# Point mutations in a minibinder designed against a YhcH/YjgK/YiaL family protein

The target was a YhcH/YjgK/YiaL family protein from Bacteroidota.

Target sequence: MTILTVGACSDKQTDPEKWSEEELNAWFEKKEWLGGWSVQPDASVNRRTLAVLYHKNPRHWEQAFHFLKSADLKNLPLGKQELEGEHLFVSVAEYYGKQKPDALYESHKKYIDIQYVAEGEEIIGLATLDKVTVKEPYNEEKDIAFYDFEGGEYLKATPDNFFLFFPEDVHRPSITKGDSVLVKKIVVKILIE

Starting binder sequence: MKQRIIMPNGPSGLSPDVQDEIADKVRALLSKPGTTTVKVEDYTFEVKVEKTKDEVVGFIKKL

Backbone model:
């Protein structure tokens, strides 16, 4: 059955929810989705969520990674710049890190974060929604909620790695250990459609 | 003259639009060293501008 065979092949190839772990990991490790950017994804990246959202609209993901590969990231102007209106924009900040007790867990619902520390370093706490207690409920205008949690996995962000935070990823960014380090961070925001 | 804008206690919790608006307002203040207060939406920021031979820096502290 030619139509059924084509349909079944298209459904599996374009529906990463149905991929085996081997298929998912092969796609992820091939890194065609990264568009040739030399910075490697942190091990914390949720591969299946990435694969699902990438295949829903690869254009904005391709634009995001093309920007990250081609721009002079250390010299970007501070503030916001739109790459594709509200669908895709970049936020650049320069700051000193916070001690862990002063850093908050947060999450977003409308946008995915690609977070890259272009200069300096920071520690980012990571947890899941089922582990945390809501401190400030979701604010739709600002696309943010805040949480209380003492645990989590603490990950080092440097110029050698980047992070993807999806809505289920509760993250506690901008933590410093010891002396203050000046950090320049680039956050690419991709609208979830 | 190199210009820098630094948020000493970080941008965490601020939306990208608020961060962009405060950055724009601070750029207008970089010509004159000193300390001033800037409001963006319901936030208040202390902006401290320091100038050296080679650069001017605006420090943005959320109050």
């Amino acid at each position: 059955m030619t139509i059924l065979t084509v349909g079944a092949c298209s459904d599996k190839q374009t529906d990463p929810e149905k991929w085996s772990e081997e298929e998912l990991n092969a796609w992820f490790e091939k890194k065609e989705w990264l568009g040739g950017w030399s910075v490697q994804p942190d091990a914390s990246v949720n591969r299946r969520t990435l694969a699902v959202l990438y295949h829903k609209n690869p254009r904005h993901w391709e634009q995001a990674f093309h920007f990250l590969k081609s721009a002079d990231l250390k010299n970007l102007p501070l503030g916001k710049q739109e790459l594709e209106g509200e669908h895709l924009f970049v936020s650049v900040a320069e700051y000193y890190g916070k001690q862990k007790p002063d850093a908050l867990y947060e999450s977003h619902k409308k946008y995915i974060d690609i977070q890259y520390v272009a200069e300096g370093e920071e520690i980012i706490g990571l947890a899941t929604l089922d582990k945390v207690t809501v401190k400030e409920p979701y604010n739709e205008e600002k696309d943010i909620a805040f949480y209380d949690f003492e645990g989590g996995e603490y990950l080092k962000a440097t110029p050698d790695n980047f992070f993807l935070f999806f809505p289920e990823d509760v993250h506690r960014p901008s933590i410093t250990k010891g002396d203050s380090v000046l950090v320049k961070k680039i956050v690419v925001k991709i609208l979830i459609e | 003259m190199k210009q820098r804008i630094i948020m000493p206690n970080g941008p965490s919790g601020l939306s990208p639009d608020v961060q962009d608006e405060i950055a724009d307002k601070v750029r207008a203040l970089l010509s004159k060293p000193g300390t001033t207060t800037v409001k963006v939406e319901d936030y208040t920021f202390e902006v401290k501008v320091e100038k050296t031979k080679d650069e001017v820096v605006g420090f943005i502290k959320k109050l």

Binding was never measured, and every structure and outcome described here was computed.

## The binder's first strand and the adjoining loop

Changing serine 15 to lysine gave a variant that came out behind the parent sequence in the prediction. Ser15, in the binder loop just before the first helix, had rested against target Lys142. The lysine kept that contact and also reached target Glu141, while binder Pro8 gained a backbone hydrogen bond to target Tyr96 and binder Ala23 met target Leu78. A positive charge beside Lys142 may have cost more than these additions returned.

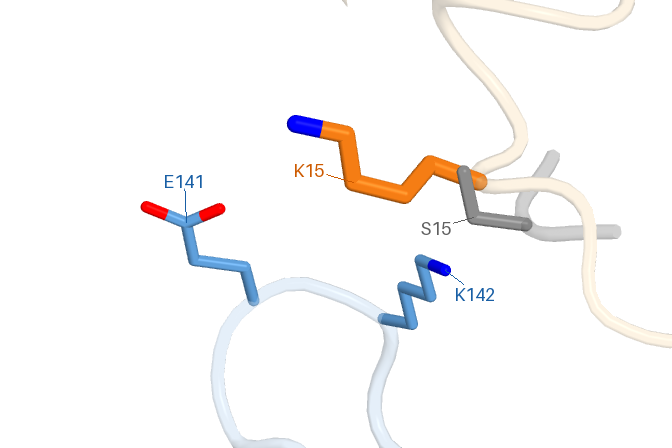
Serine 15 to lysine beside target Glu141 and Lys142, with the old side chain in gray, the new one in orange and target residues in blue. The close-ups each come from a single predicted structure, whose polar contacts are dashed; the discussion ignores those that don't recur across predictions.

The mutation of arginine 4 to isoleucine came out far behind in the prediction. Arg4, on the binder's first strand, had formed a salt bridge with Glu94 on a target strand. Isoleucine cannot pair with a carboxylate, and the variant could not be placed reliably on the target, suggesting that the charge pair helped to position the strand.

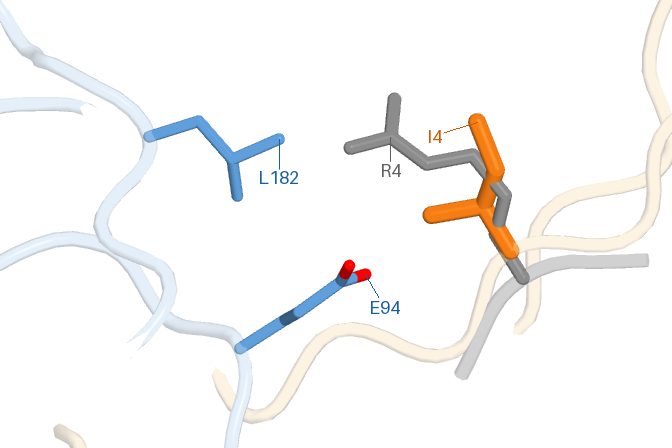
Arginine 4 to isoleucine, shown with target Glu94 and Leu182.

With serine 15 changed to glutamate, the prediction was about level with that of the parent sequence. Glutamate lay against target Lys142, as serine had, without forming a salt bridge. Elsewhere, binder Gln19 gained a hydrogen bond to target Ser91, and binder Ala23 contacted target Leu78. The contrast with lysine was consistent with a site that tolerated negative charge better than positive, but the mutation was not kept.

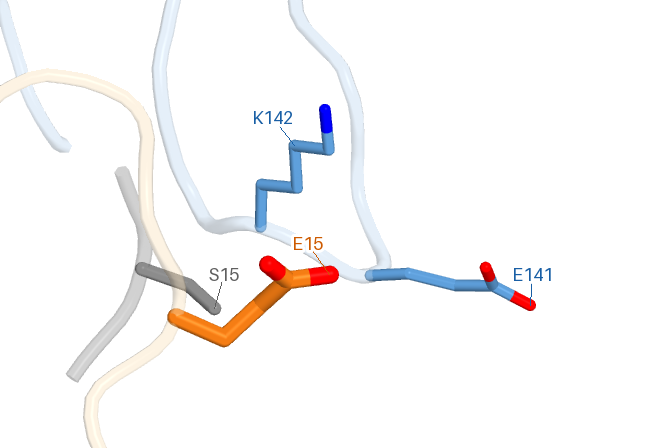
Serine 15 to glutamate, shown with target Glu141 and Lys142.

Glycine 10 to alanine left the design far behind in the prediction. Gly10, in the loop after the binder's first strand, had only grazed target Tyr95 and Tyr96, yet adding a methyl group left no dependable model of the complex. Glycine can adopt backbone angles and fit spaces that other residues cannot, and either property may have mattered here.

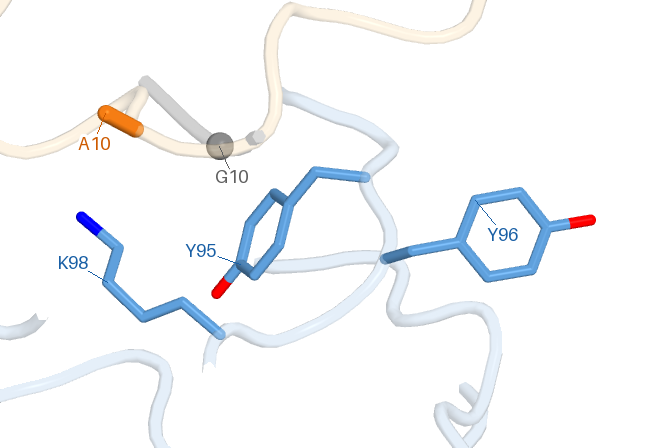
Glycine 10 to alanine, shown with target Tyr95, Tyr96 and Lys98.

The variant carrying asparagine 9 to arginine came out neither ahead nor behind. This binder loop residue had hydrogen bonded to target Lys98 through its backbone, and arginine preserved the bond while adding a salt bridge to target Asp102. Exposed charge pairs often yield little because water competes for both partners, which may explain the lack of benefit. Asn9 was retained.

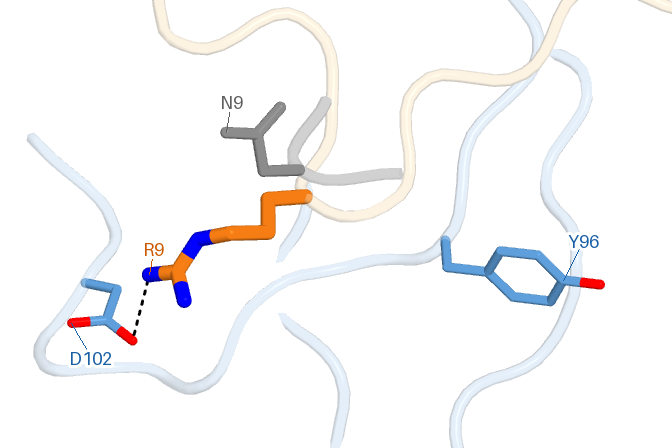
Asparagine 9 to arginine, shown with target Tyr96 and Asp102.

When isoleucine 6 was changed to threonine, the design fell behind in the prediction. Ile6, on the binder's first strand, had packed against target Glu94, Tyr96 and Leu182. Threonine stayed against Glu94 and hydrogen bonded to its backbone, but no longer packed with the tyrosine or leucine. The new polar contact apparently did not compensate for the lost nonpolar surface.

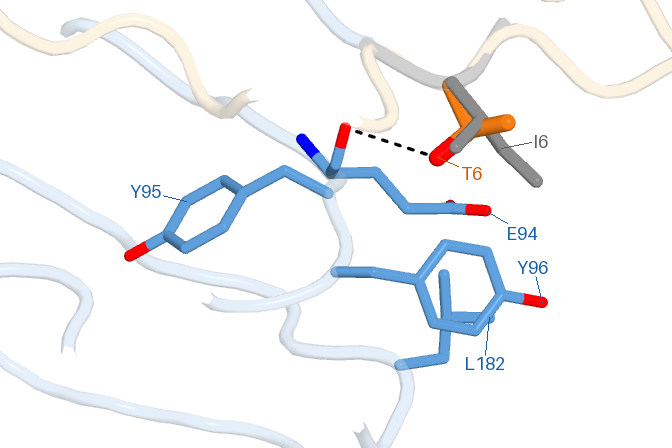
Isoleucine 6 to threonine, shown with target Glu94, Tyr95, Tyr96 and Leu182.

Arginine 4 to serine also came out behind, though by less than isoleucine at the same position. The short, neutral side chain made only marginal contact with target Glu94, in place of the salt bridge. Both replacements thus pointed to a need for a long, positively charged residue here, although the contacts did not show why serine was the milder one.

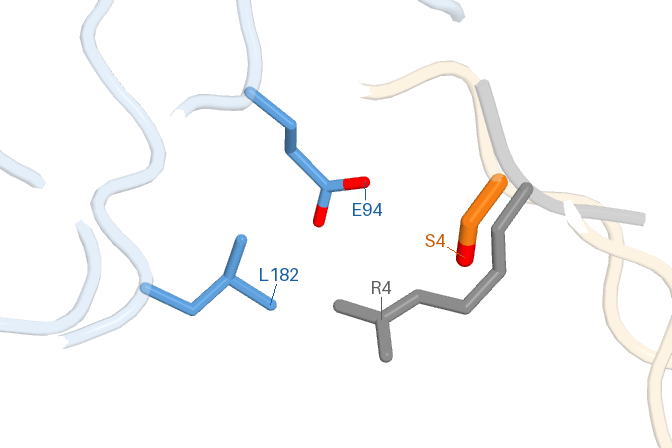
Arginine 4 to serine, shown with target Glu94 and Leu182.

## Contacts around target Lys142 and Leu78

Glutamate 41 to aspartate came out far ahead in the prediction, and this variant became the parent sequence. Both acids, in a binder loop, formed a salt bridge with Lys142 in a target loop, so the difference was in length rather than charge. Elsewhere, binder Gly10 gained a backbone hydrogen bond with target Tyr96, while binder Ile5 lost its packing against target Leu78 and binder Ile6 its packing against target Glu94. The binder may have settled a little differently along the target strand, but the local contacts did not explain so large a gain.

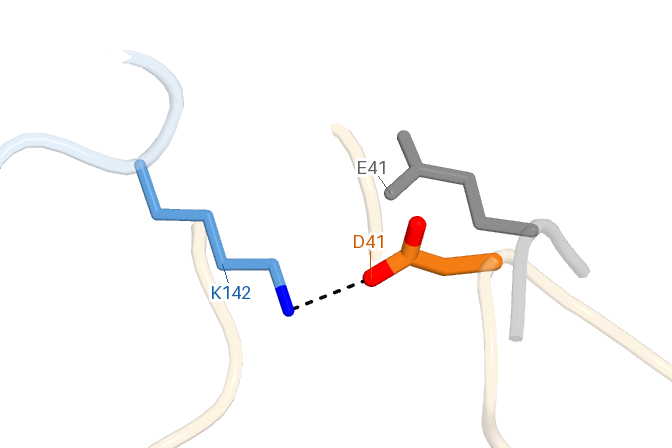
Glutamate 41 to aspartate, shown with target Lys142.

Changing alanine 23 to isoleucine moved the design ahead in the prediction. Ala23, on the binder's first helix, had scarcely reached Leu78 and Gly79 in a target loop, whereas the larger, branched side chain packed against Leu78. Binder Met7 also came to lie against target Tyr95, and binder Gln19 and Tyr43 gained hydrogen bonds to target Ser91 and Lys142, respectively. Filling the space beside a nonpolar target residue was a plausible source of the gain. Ile23 joined Asp41 in the parent sequence.

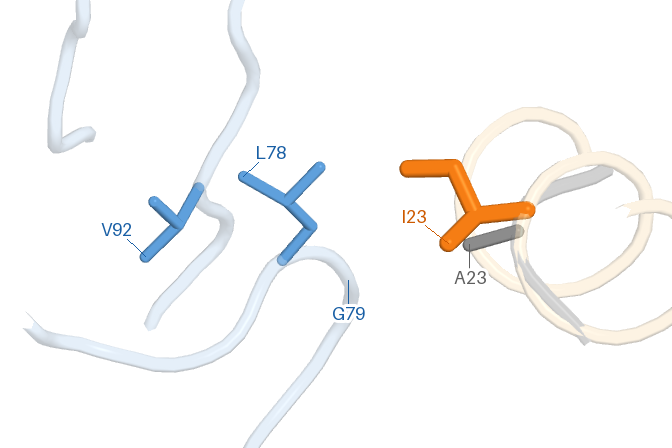
Alanine 23 to isoleucine, shown with target Leu78, Gly79 and Val92.

The prediction put isoleucine 5 to tryptophan far behind. In the parent sequence, this residue of the binder's first strand had only brushed target Leu78 and Glu94. Tryptophan packed against Leu78, and binder Pro11 and Ser12 gained contacts with target Ala93 and Glu106, respectively. However, binder Met7 and Gly10 lost their backbone hydrogen bonds with target Tyr96, and Met7 no longer lay against Tyr95. The bulky ring appeared to reach Leu78 at the expense of the pairing between binder and target backbones.

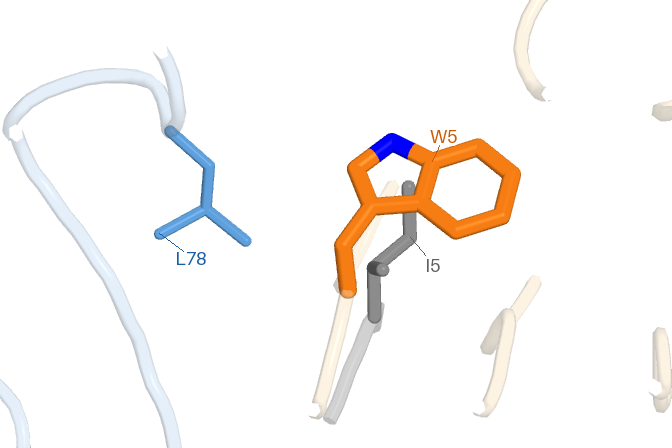
Isoleucine 5 to tryptophan, shown with target Leu78.

## The helix and strand facing the target's sheet

Replacing aspartate 20 with leucine put the variant far behind in the prediction. Asp20, on the binder's first helix, had packed against target Gly79 and Lys80 and hydrogen bonded to the Lys80 backbone. Leucine kept the packing and extended it to target Ser91, but its side chain could not make the hydrogen bond. Neighboring helix contacts were lost too: binder Pro16 with target Phe89, Asp17 with Lys80, and Gln19 with Ser91. Pro16 instead met target Lys189, and binder Ser12 contacted target Lys98 and the Leu104 backbone. These shifts suggested that the aspartate had held the helix in place.

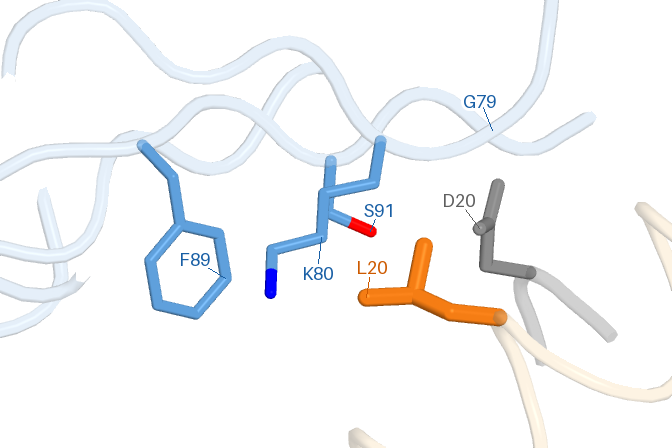
Aspartate 20 to leucine, shown with target Gly79, Lys80, Phe89 and Ser91.

The variant with isoleucine 6 changed to lysine came out far behind. In the parent sequence, binder Ile6 sat against target Tyr95, Tyr96 and Leu182; with lysine, the model found no trustworthy binding arrangement. Together with the threonine variant, this suggested that the patch required a nonpolar partner and tolerated a charge even less than a small polar group.

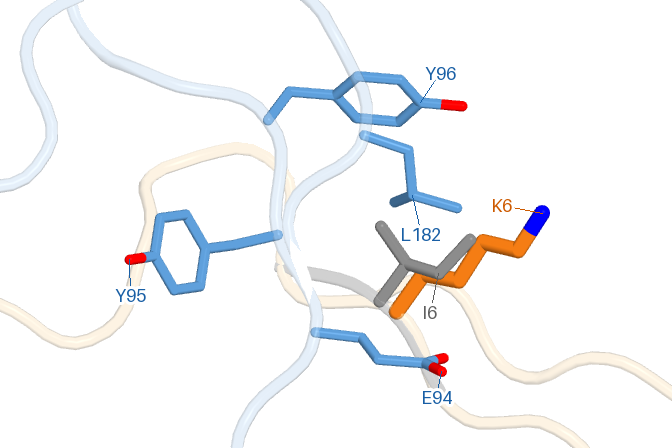
Isoleucine 6 to lysine, shown with target Glu94, Tyr95, Tyr96 and Leu182.

Proline 8 to leucine came out ahead in the prediction and was carried into the parent sequence alongside Ile23 and Asp41. Pro8, just after the binder's first strand, had made slight contact with target Tyr96, and leucine likewise only skimmed Tyr96 and Gly97. The clearer changes lay further along the loop, where binder Pro11 packed against target Ala93 and binder Ser12 gained backbone and side-chain hydrogen bonds to target Lys98. The hydrogen bond from binder Gln19 to target Ser91 was lost. Removing the proline ring may have freed the loop to fit the target more closely.

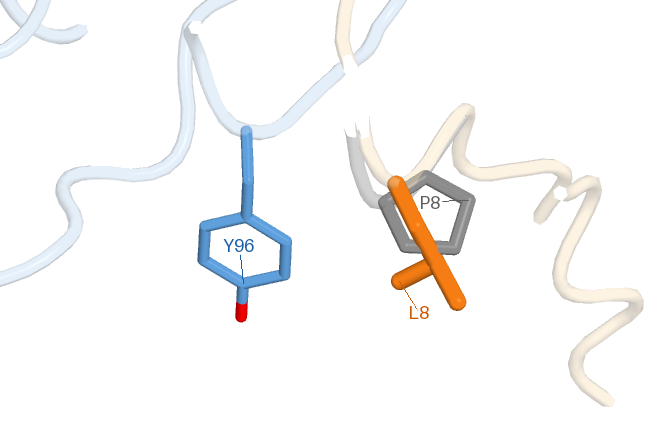
Proline 8 to leucine, shown with target Tyr96.

## Binder position 41 and the start of the helix

Aspartate 41 to alanine left the prediction essentially unchanged, and the parent sequence was kept. The salt bridge from this binder loop to target Lys142 disappeared, and alanine had no consistent contact with the target. Binder Tyr43 packed against Lys142 and binder Pro16 against target Ser91, while binder Ser12 lost its backbone hydrogen bond to target Lys98. The salt bridge therefore seemed dispensable in this background, perhaps because neighboring residues could also engage the lysine.

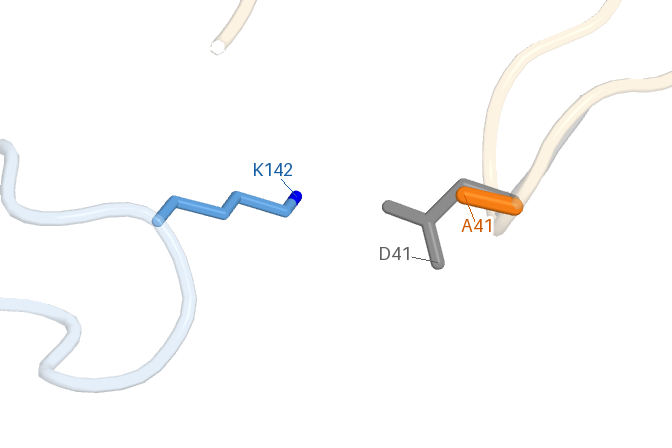
Aspartate 41 to alanine, shown with target Lys142.

Mutating glutamine 19 to threonine sent the design far behind in the prediction. Gln19, on the binder's first helix, had lightly touched target Ser91 and Ala93, and threonine retained only the faint Ala93 contact. The preceding binder loop also changed: Pro11 left target Ala93, Ser12 lost its side-chain hydrogen bond to target Lys98, and Gly13 lost its backbone hydrogen bond to target Glu106. Ser12 instead packed against Lys98 and bonded to the target's Leu104 backbone, and binder Ser15 met target Ile144. Threonine is shorter than glutamine and less suited to helices, so it may have disturbed the junction between loop and helix.

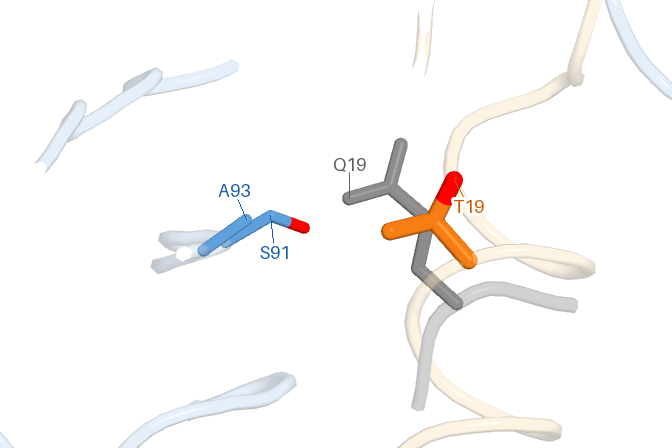
Glutamine 19 to threonine, shown with target Ser91 and Ala93.

Aspartate 17 to tyrosine trailed the parent sequence in the prediction. Asp17, near the start of the binder's helix, had formed a salt bridge with target Lys80; the tyrosine ring instead lay against target Phe89 and Lys142. Binder residues 11 to 15 gained and lost the same contacts as in the preceding variant. Aromatic packing apparently did not make up for the missing charge pair and the altered loop.

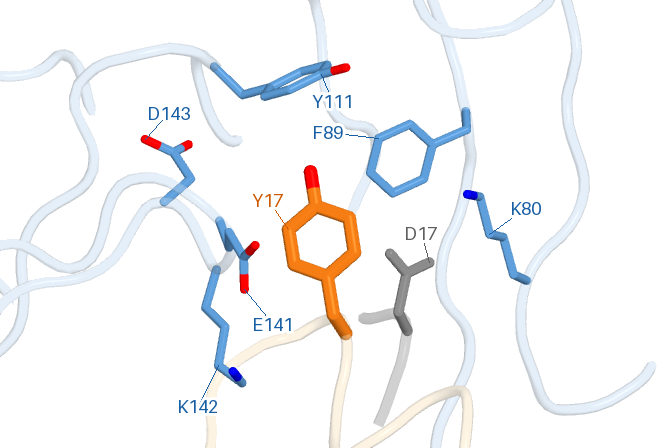
Aspartate 17 to tyrosine, shown with target Lys80, Phe89, Tyr111, Glu141, Lys142 and Asp143.

Returning aspartate 41 to glutamate came out about even with the parent sequence, so aspartate stayed. The longer side chain in this binder loop made only glancing contact with target Lys142, without the salt bridge. Aspartate's large earlier advantage thus did not reappear once Leu8 and Ile23 were present. It may have depended on the surrounding sequence, and the contacts did not resolve why.

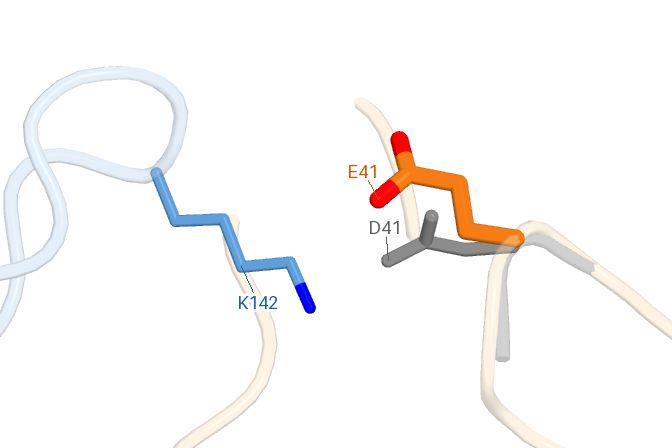
Aspartate 41 to glutamate, shown with target Lys142.

## The complete interface

The best design combined glutamate 41 to aspartate, alanine 23 to isoleucine and proline 8 to leucine. It came out far ahead of the starting binder, and its interface was predicted with confidence.

Final binder sequence: MKQRIIMLNGPSGLSPDVQDEIIDKVRALLSKPGTTTVKVDDYTFEVKVEKTKDEVVGFIKKL

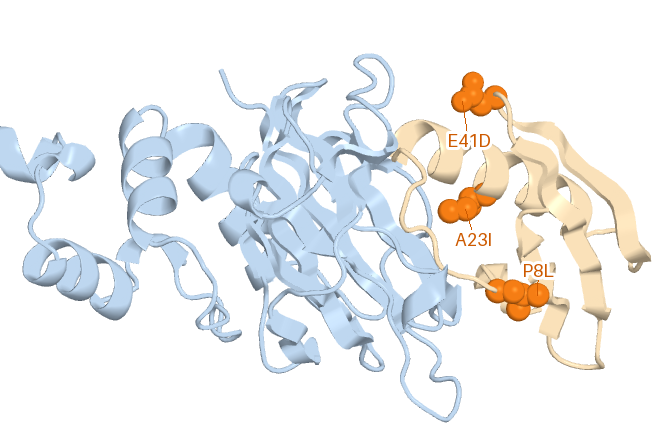
The whole final complex, with the target in pale blue, the binder in pale orange and the side chains that differ from the start as orange spheres.

The predictions favored a binder whose first strand and loop paired with the target backbone at Glu94 and Tyr96, through binder Met7 and Gly10. That pairing was best supported by a long, positive side chain at binder position 4, facing Glu94, and a nonpolar one at position 6, against Tyr95, Tyr96 and Leu182. In the loop, they favored glycine at position 10 and leucine over proline at position 8, with binder Ser12 and Gly13 hydrogen bonded to target Lys98 and Glu106, respectively.

Along the binder's helix, the predictions favored aspartates at positions 17 and 20 for the side chain and backbone of target Lys80, glutamine over threonine at position 19, and a branched nonpolar residue at position 23 against target Leu78. Binder Asp41 and Asp42 both paired with target Lys142, although position 41 ultimately accepted alanine or glutamate about equally well.

The predictions disfavored removing the charge at binder position 4, placing a polar or charged residue at 6, adding a side chain at 10, and introducing tryptophan at 5 or lysine at 15. They also argued against trading the helix aspartates for leucine or tyrosine: added packing helped beside target Leu78 at position 23, but not where it came at the expense of existing hydrogen bonds or salt bridges.